The binder covers a long stripe of helical surface on a bacteriophage protein from Burkholderiaceae. Leucines and valines recur along the stripe, with acidic and basic side chains at its edges, and the binder, a 94-residue minibinder, lays two helices along it.

Target sequence: MTAATLKIDRTIPLWGVVGALATIAATGAGVVWNLSGIAHDVTEVKQTLLGLQSHEETRDARVTALEVRVVKLETSAAYRRDE

Starting binder sequence: SAIAATQAAIKRTRRRIKALSKDIKERKAKLSAKIADALKRTAAGEDPKKAKKRLKRLQKDLAKIQSLSKEMRANEALLIKLIIKLEKLIAHHN

Co-folded model of the target and the binder:
């Protein structure tokens, strides 16, 4: 019944249209899926960067405390100059 | 002298920490702007291949910042060790 189904083949424009629409829908869904995944990964980069900001604030406090300690030691190191 | 050498090392380490802090801050500001642009372009339906390439550049920029942060931590640890060394040297000198 391969070639003899031409009356059903006259409805091929309908199935061809359905197939084309399905292909367009699948292609569009694939594009949306890819962009959604990329947007998610960009957002992860953003969140990681924000986390580094929090660590930076804590580090700034520690470095400041160390700088104060250095000033105290430099005052004590004046003993060397008095020799 | 050991005290002078330690003081010089502390000064160099402090300068490096300051330079790293400035570099990280500048790179973070630039990366934040690129992230906002990337999100805007992706929402507008940018070609997925271009969006992926842009993502890879963002990830590379982030990795550089993370590498500098690691170097910053190493310099902070070195600074602590040098300060302890200086304290001991001053105590033994007196």
């Amino acid at each position: 019944m391969t070639a003899a189904t031409l009356k059903i083949d006259r409805t091929i424009p309908l199935w061809g249209v359905v197939g084309a629409l399905a292909t367009i829908a699948a292609t569009g869904a694939g594009v949306v899926w890819n962009l959604s995944g990329i947007a998610h990964d960009v957002t992860e980069v953003k969140q990681t960067l924000l986390g580094l900001q929090s660590h930076e604030e804590t580090r700034d406090a520690r470095v400041t405390a160390l700088e104060v300690r250095v000033v105290k030691l430099e005052t004590s190191a004046a003993y060397r100059r008095d020799e | 002298s050991a005290i002078a050498a330690t003081q010089a090392a502390i000064k160099r380490t402090r300068r490096r920490i300051k330079a790293l802090s400035k570099d990280i801050k500048e790179r973070k500001a630039k990366l934040s702007a690129k992230i906002a642009d990337a999100l805007k372009r992706t929402a507008a339906g940018e070609d997925p291949k271009k969006a992926k390439k842009r993502l890879k550049r963002l990830q590379k920029d982030l990795a550089k910042i993370q590498s500098l942060s690691k170097e910053m931590r190493a310099n902070e640890a070195l600074l602590i060790k040098l300060i302890i060394k200086l304290e001991k040297l001053i105590a033994h000198h007196n």

All structures and binding outcomes here come from calculation, and none has been measured. Each design is made from the incumbent, the best binder so far, and compared with it.

## Design 1: T42I/M72A

Binder Thr42, near the end of the first helix, lies against target Leu35 and Ala39, while Met72, in the second helix, rests on target Arg59. Together, T42I/M72A is predicted to strengthen binding, and this design becomes the incumbent.

Ile42 keeps the threonine's partners and adds target Ile38, plausibly a better match for a nonpolar patch. Ala72 still reaches Arg59, and binder Arg73, previously close to that like charge, now packs on target His55. Binder Ile24 gains contact with target Glu56, which loses its salt bridge to binder Lys28. Either mutation could account for the gain.

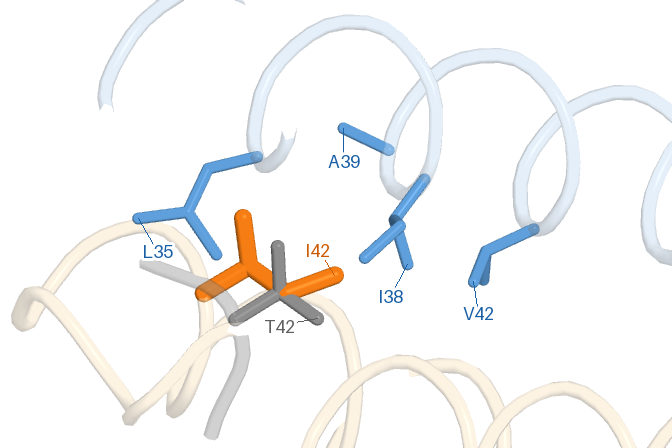
T42I with target Leu35, Ile38, Ala39 and Val42, showing the old side chain in gray, the new one in orange and the target residues in blue. In every panel, a dashed line is a polar contact in that particular model; the text counts only contacts that most of the models share.

## Design 2: L62R

L62R puts a charge in the second helix, where the leucine sits among target Val45, Thr48 and Leu49. Predicted binding is about the same, so the incumbent stays. The arginine keeps Val45 and Thr48 but gives up Leu49; its aliphatic stem probably stands in for much of the leucine.

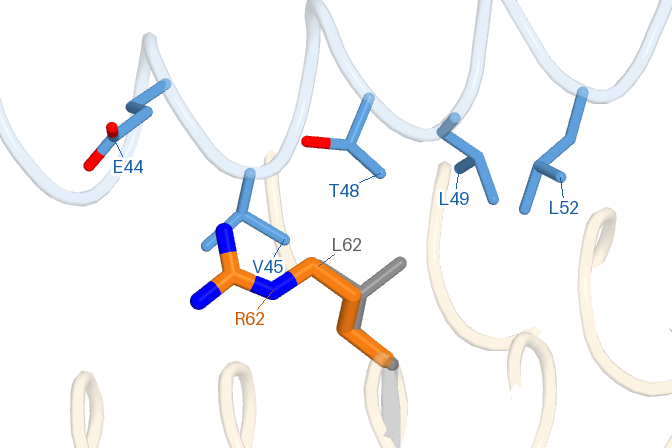
L62R beside target Glu44, Val45, Thr48, Leu49 and Leu52.

## Design 3: E76F

Binder Glu76, in the second helix, forms salt bridges with target Arg59 and Arg62. With E76F, the design is expected to be a weaker binder, and it is set aside.

The ring lies against both arginines and target Val63 and Leu66, while binder Ile80 loses its hold on Leu66. The added packing apparently cannot replace a negative charge beside this basic patch.

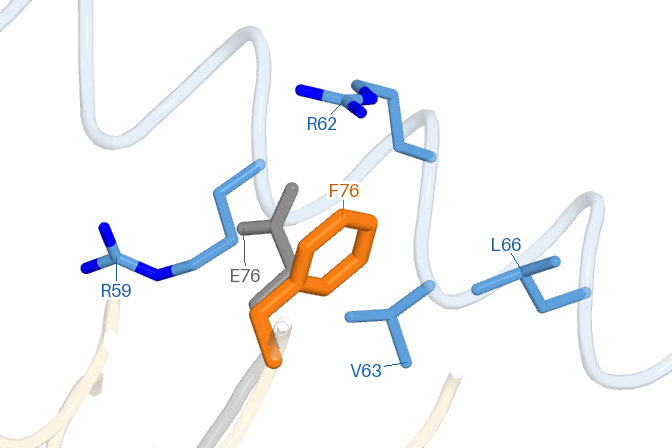
E76F among target Arg59, Arg62, Val63 and Leu66.

## Design 4: K52W

Early in the second helix, K52W replaces a lysine that only grazes target Ile38. The calculation has no real preference, and the lysine is kept. Tryptophan makes the same marginal contact, which suggests that the position is too peripheral to use a large ring.

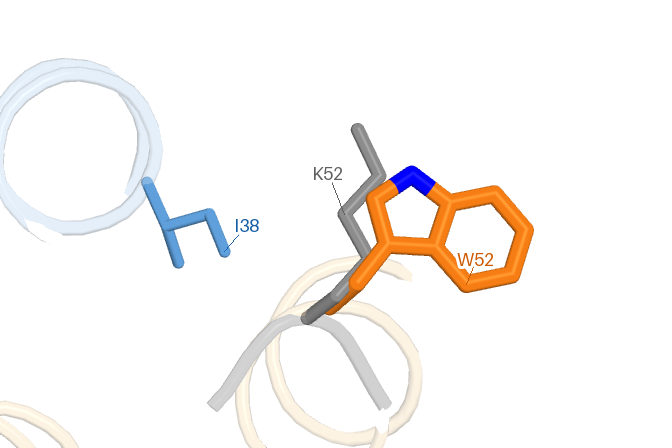
K52W near target Ile38.

## Design 5: I83K

Binder Ile83 packs against target Leu66, Arg69 and Val70, late in the second helix. I83K leaves predicted binding essentially unchanged and is not carried forward. The lysine trades Leu66 for target Leu73 and brings its charge near Arg69. Packing by its long stem may offset the repulsion one would expect.

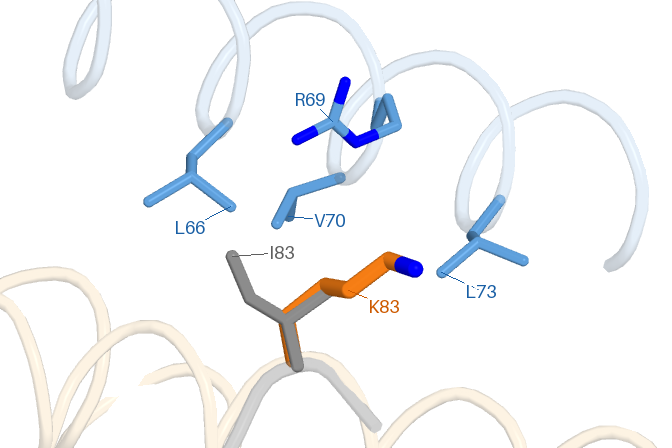
I83K with target Leu66, Arg69, Val70 and Leu73.

## Design 6: Q7H/A72T

Gln7, early in the binder's first helix, hydrogen-bonds to target Glu74, and binder Ala72 touches target Arg59. Q7H/A72T is disfavored by the calculation, so neither mutation is kept.

His7 preserves the hydrogen bond and also packs on Glu74, while Thr72 still meets Arg59. Nearby, binder Ser69 gains a hydrogen bond to Arg59, and binder Arg73 leaves target His55 to sit near Arg59 again. A branched residue at 72 may disturb this neighborhood, though the histidine could also be responsible.

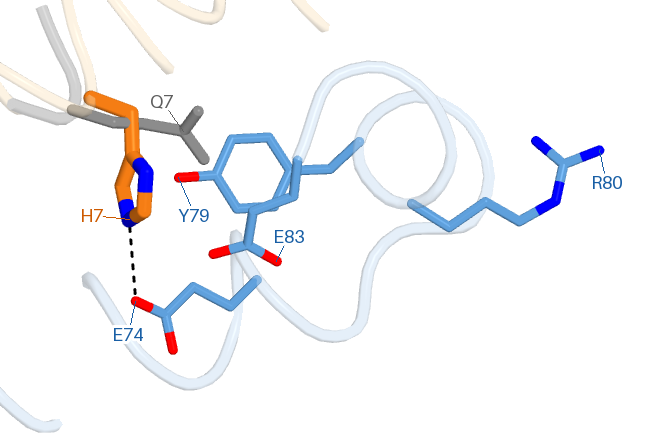
Q7H with target Glu74, Tyr79, Arg80 and Glu83.

## Design 7: A51S/I84S

A51S/I84S places serines in the second helix, where Ala51 rests on target Ile38 and Ile84 just brushes target Arg69. By the model, this design is about as likely to bind as the incumbent, which stays.

Each serine keeps its predecessor's contact, so neither site seems to depend on a nonpolar side chain. Binder Arg73 approaches target Arg59 here too, so that pairing of like charges does not always come with a penalty.

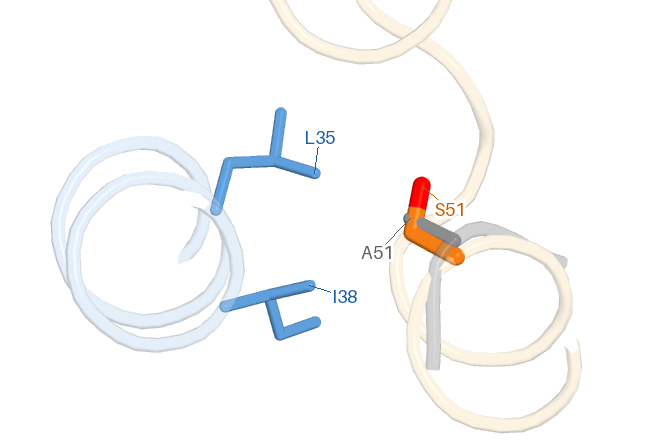
A51S beside target Leu35 and Ile38.

## Design 8: E87D

Toward the binder's C terminus, Glu87 makes a salt bridge with target Arg69 and leans on target Leu73. Shortening it with E87D has no clear effect on predicted binding, and the glutamate is retained. Aspartate keeps the Leu73 contact without the salt bridge, implying that this ion pair contributes little.

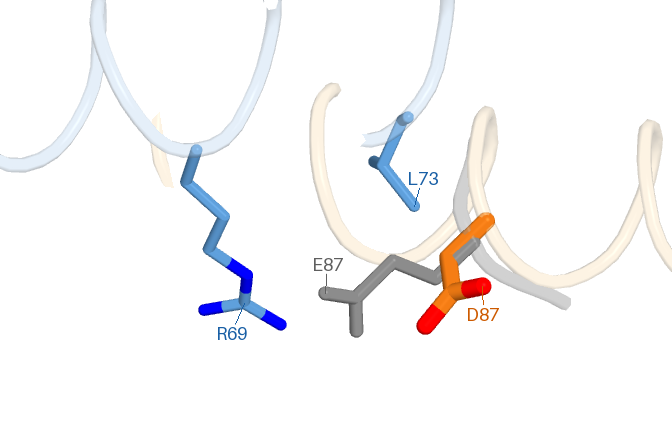
E87D with target Arg69 and Leu73.

## Design 9: L55F

L55F enlarges a second-helix leucine that contacts target Ile38, Asp41 and Val42. The design is expected to bind about as well as the incumbent and does not replace it. The ring exchanges Ile38 for target Val45, and binder Leu39 picks up target Ala39, which looks like an even trade of nonpolar packing.

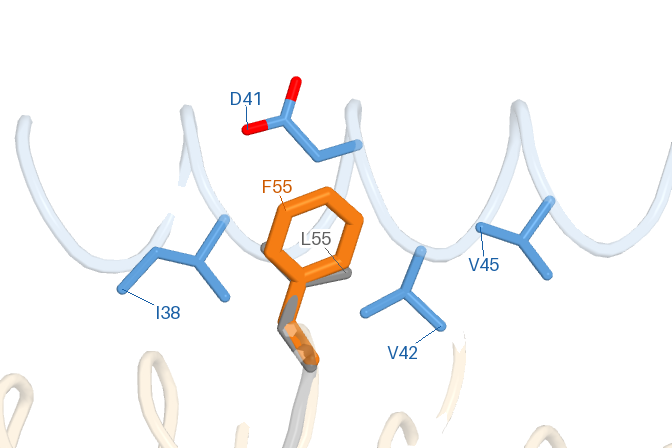
L55F against target Ile38, Asp41, Val42 and Val45.

## Design 10: S69F/E87F

In the incumbent's second helix, Ser69 hydrogen-bonds to target Glu56, and Glu87 pairs with target Arg69 while touching Leu73. S69F/E87F is predicted to bind far more weakly and is dropped.

Phe69 lies on target Leu52 and Phe87 on Leu73, with both polar interactions gone. Binder Ile24 also loses Glu56, and binder Ile83 loses Arg69. Since E87D gave up the salt bridge at no evident cost, suspicion falls on the bulky ring at 69, but neither phenylalanine is tested alone.

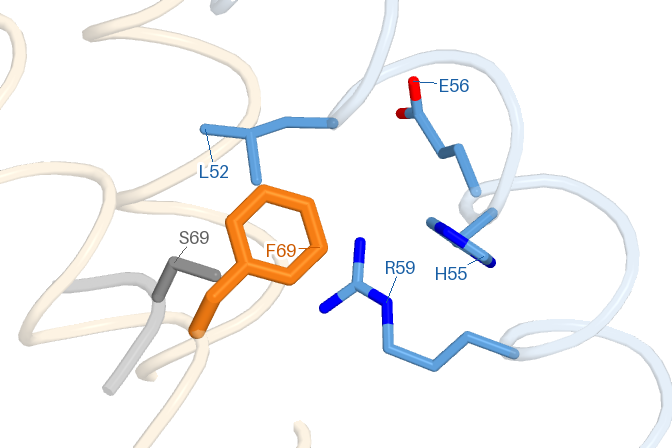
S69F among target Leu52, His55, Glu56 and Arg59.

## Design 11: I80V

I80V trims a carbon from a second-helix residue that sits on target Leu66. Computed binding hardly moves, and the incumbent stands. Valine still reaches Leu66, so the smaller branched side chain appears sufficient.

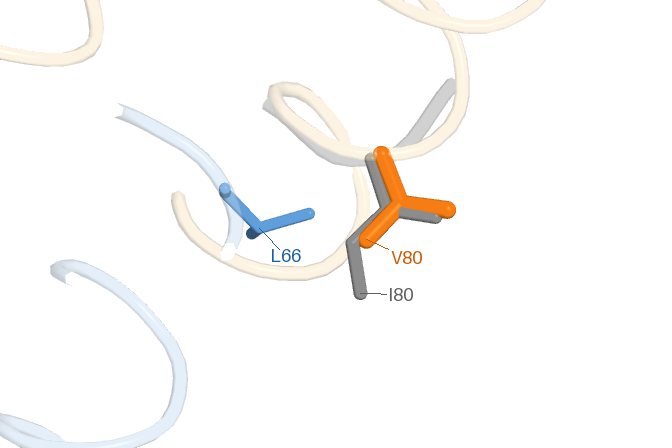
I80V next to target Leu66.

## Design 12: I17W

Binder Ile17 meets target Val63 from the first helix. I17W is predicted to weaken binding, so the isoleucine stays.

The indole retains Val63 and spreads onto target Arg59 and Asp60. Meanwhile binder Ile24 comes off target Glu56, and binder Arg73 shifts from target His55 toward Arg59. The likely problem is too much bulk against a charged stretch, unsettling the neighboring contacts.

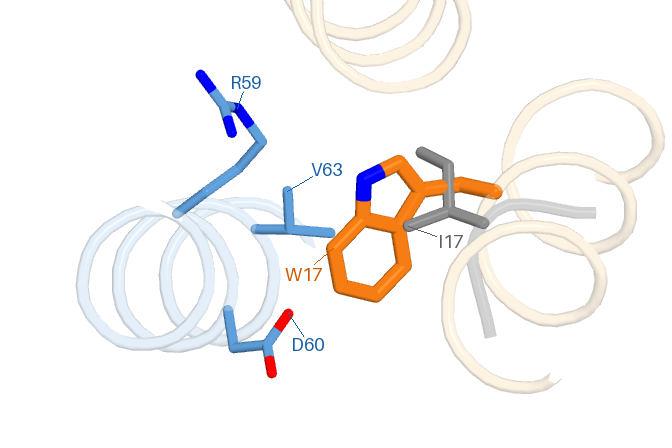
I17W with target Arg59, Asp60 and Val63.

## Design 13: R57K

R57K swaps one basic residue for another at a second-helix position with no lasting target contact. The calculation rates the two alike, and the arginine remains. Lysine does not engage the target either, so the interface presumably feels no difference.

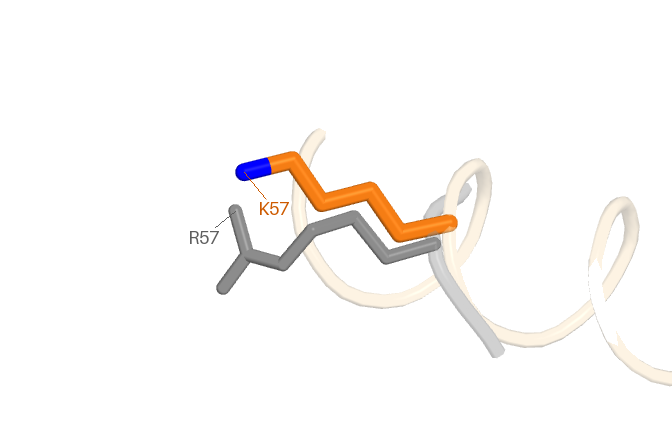
R57K, with no target residue near enough to be drawn.

## Design 14: S21N/A72Q

Ser21, in the binder's first helix, is at the limit of contact with target Glu56, Arg59 and Asp60, and binder Ala72 lies against Arg59. S21N/A72Q is less likely to bind, by the model, and is not adopted.

Asn21 skims only Asp60, while Gln72 stays on Arg59. Binder Ile24 and Arg73 rearrange as they do with I17W. Methionine, threonine and glutamine at 72 all appear in designs ranked below the alanine-bearing incumbent. That hints at a preference for a small residue, although every comparison includes a second mutation.

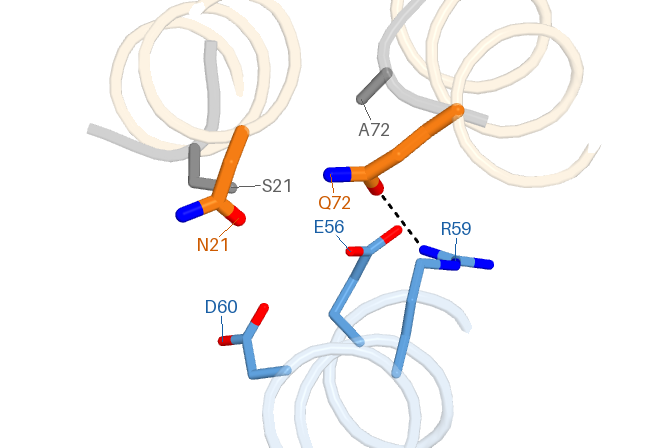
S21N and A72Q around target Glu56, Arg59 and Asp60.

## Design 15: I35F/H93I

Binder Ile35, in the first helix, packs against target Val45 and Lys46, whereas His93, at the end of the second, has no stable partner on the target. Predicted binding for I35F/H93I is level with that of the incumbent, which is kept.

Phe35 adds target Leu49 to the old contacts, and binder Ile65 also reaches that leucine. Ile93 remains unengaged. There seems to be room for a ring at 35, but the contacts do not explain why the extra packing brings no benefit.

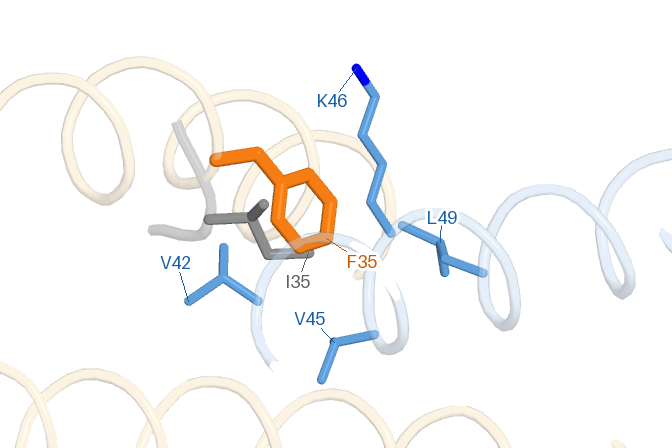
I35F with target Val42, Val45, Lys46 and Leu49.

## Design 16: I10Q

I10Q introduces a polar side chain where the first helix rests on target Val70. The mutation is neutral in the calculation and is left behind. Glutamine maintains the contact, perhaps through its methylene groups, with the amide free to face solvent.

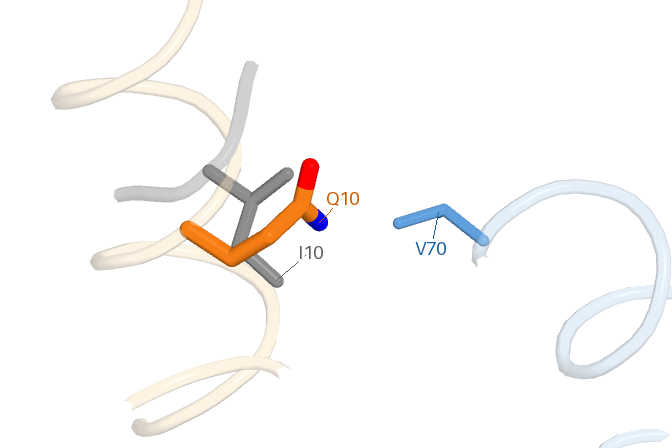
I10Q beside target Val70.

## Design 17: K28S

In the incumbent's first helix, Lys28 lies along target Leu49 and Gln53 and hydrogen-bonds to the backbone of target Leu52. The K28S design is predicted to bind more tightly and becomes the incumbent.

Ser28 touches only Gln53, but new polar contacts form earlier in the helix. Binder Ser21 hydrogen-bonds to target Glu56 and Asp60, and binder Lys25 makes a salt bridge with Asp60. Removing the long lysine may let the helix settle against this acidic patch. Binder Arg73 loses target His55, so that contact seems dispensable.

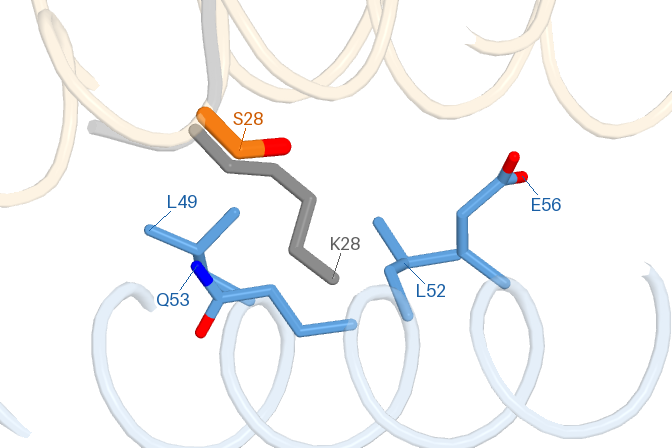
K28S with target Leu49, Leu52, Gln53 and Glu56.

## Design 18: K25M/Q59F

Binder Lys25 now packs on target Glu56 and pairs with Asp60, while binder Gln59, in the second helix, scarcely reaches target Val45. K25M/Q59F is expected to be neither a stronger nor a weaker binder, and the incumbent holds.

Met25 stays on Glu56, but Asp60 loses both the salt bridge and its hydrogen bond from binder Ser21. Phe59 settles onto Val45. Either that packing compensates, or the links to Asp60 matter less than K28S suggests.

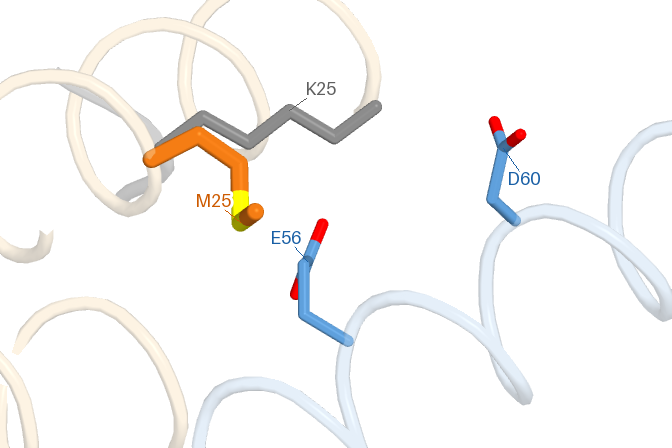
K25M near target Glu56 and Asp60.

## Design 19: K52L

K52L changes the second-helix lysine that has only a glancing contact with target Ile38. Predicted binding stays much the same, and the mutation is not taken up. Leucine engages Ile38 just as lightly, and binder Pro48 loses contact with target Asn34. As with tryptophan, a hydrophobic residue here seems to find little to bury.

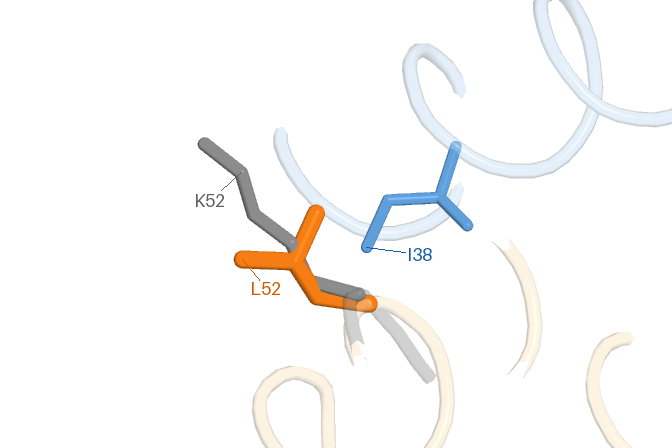
K52L near target Ile38.

## The best design and what the target wants

The best design overall carries K28S/T42I/M72A and is predicted to bind far more tightly than the starting binder, with a confidently modelled interface.

Final binder sequence: SAIAATQAAIKRTRRRIKALSKDIKERSAKLSAKIADALKRIAAGEDPKKAKKRLKRLQKDLAKIQSLSKEARANEALLIKLIIKLEKLIAHHN

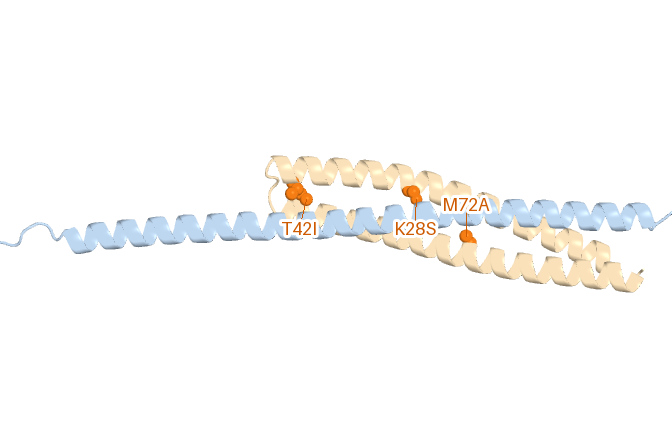
The whole final complex, with the target in pale blue, the binder in pale orange and the side chains changed by K28S/T42I/M72A as orange spheres.

The predictions favor a binder that is nonpolar toward both ends of the stripe. At one end, binder Ile35, Leu39, Ile42, Leu55 and Leu62 cover the target from Leu35 to Leu49. At the other, binder Ile10, Leu79, Ile80, Ile83 and Ile90 cover target Leu66, Val70 and Leu73. These regions are forgiving: long polar or charged side chains are tolerated singly at binder positions 10, 62 and 83, and rings at 35, 52 or 55 bring no predicted gain.

The charged middle, from target Glu56 to Arg62, is more selective. There the calculation favors glutamate at binder position 76, facing the arginines, a moderate aliphatic residue at 17, and serine over lysine at 28. Small residues also appear preferable at 21, 69 and 72, with serines for hydrogen bonding at the first two and alanine at the third, though that evidence comes from paired mutations. The main thing to avoid is aromatic bulk against this central patch, especially in place of a side chain that makes a salt bridge or hydrogen bond there.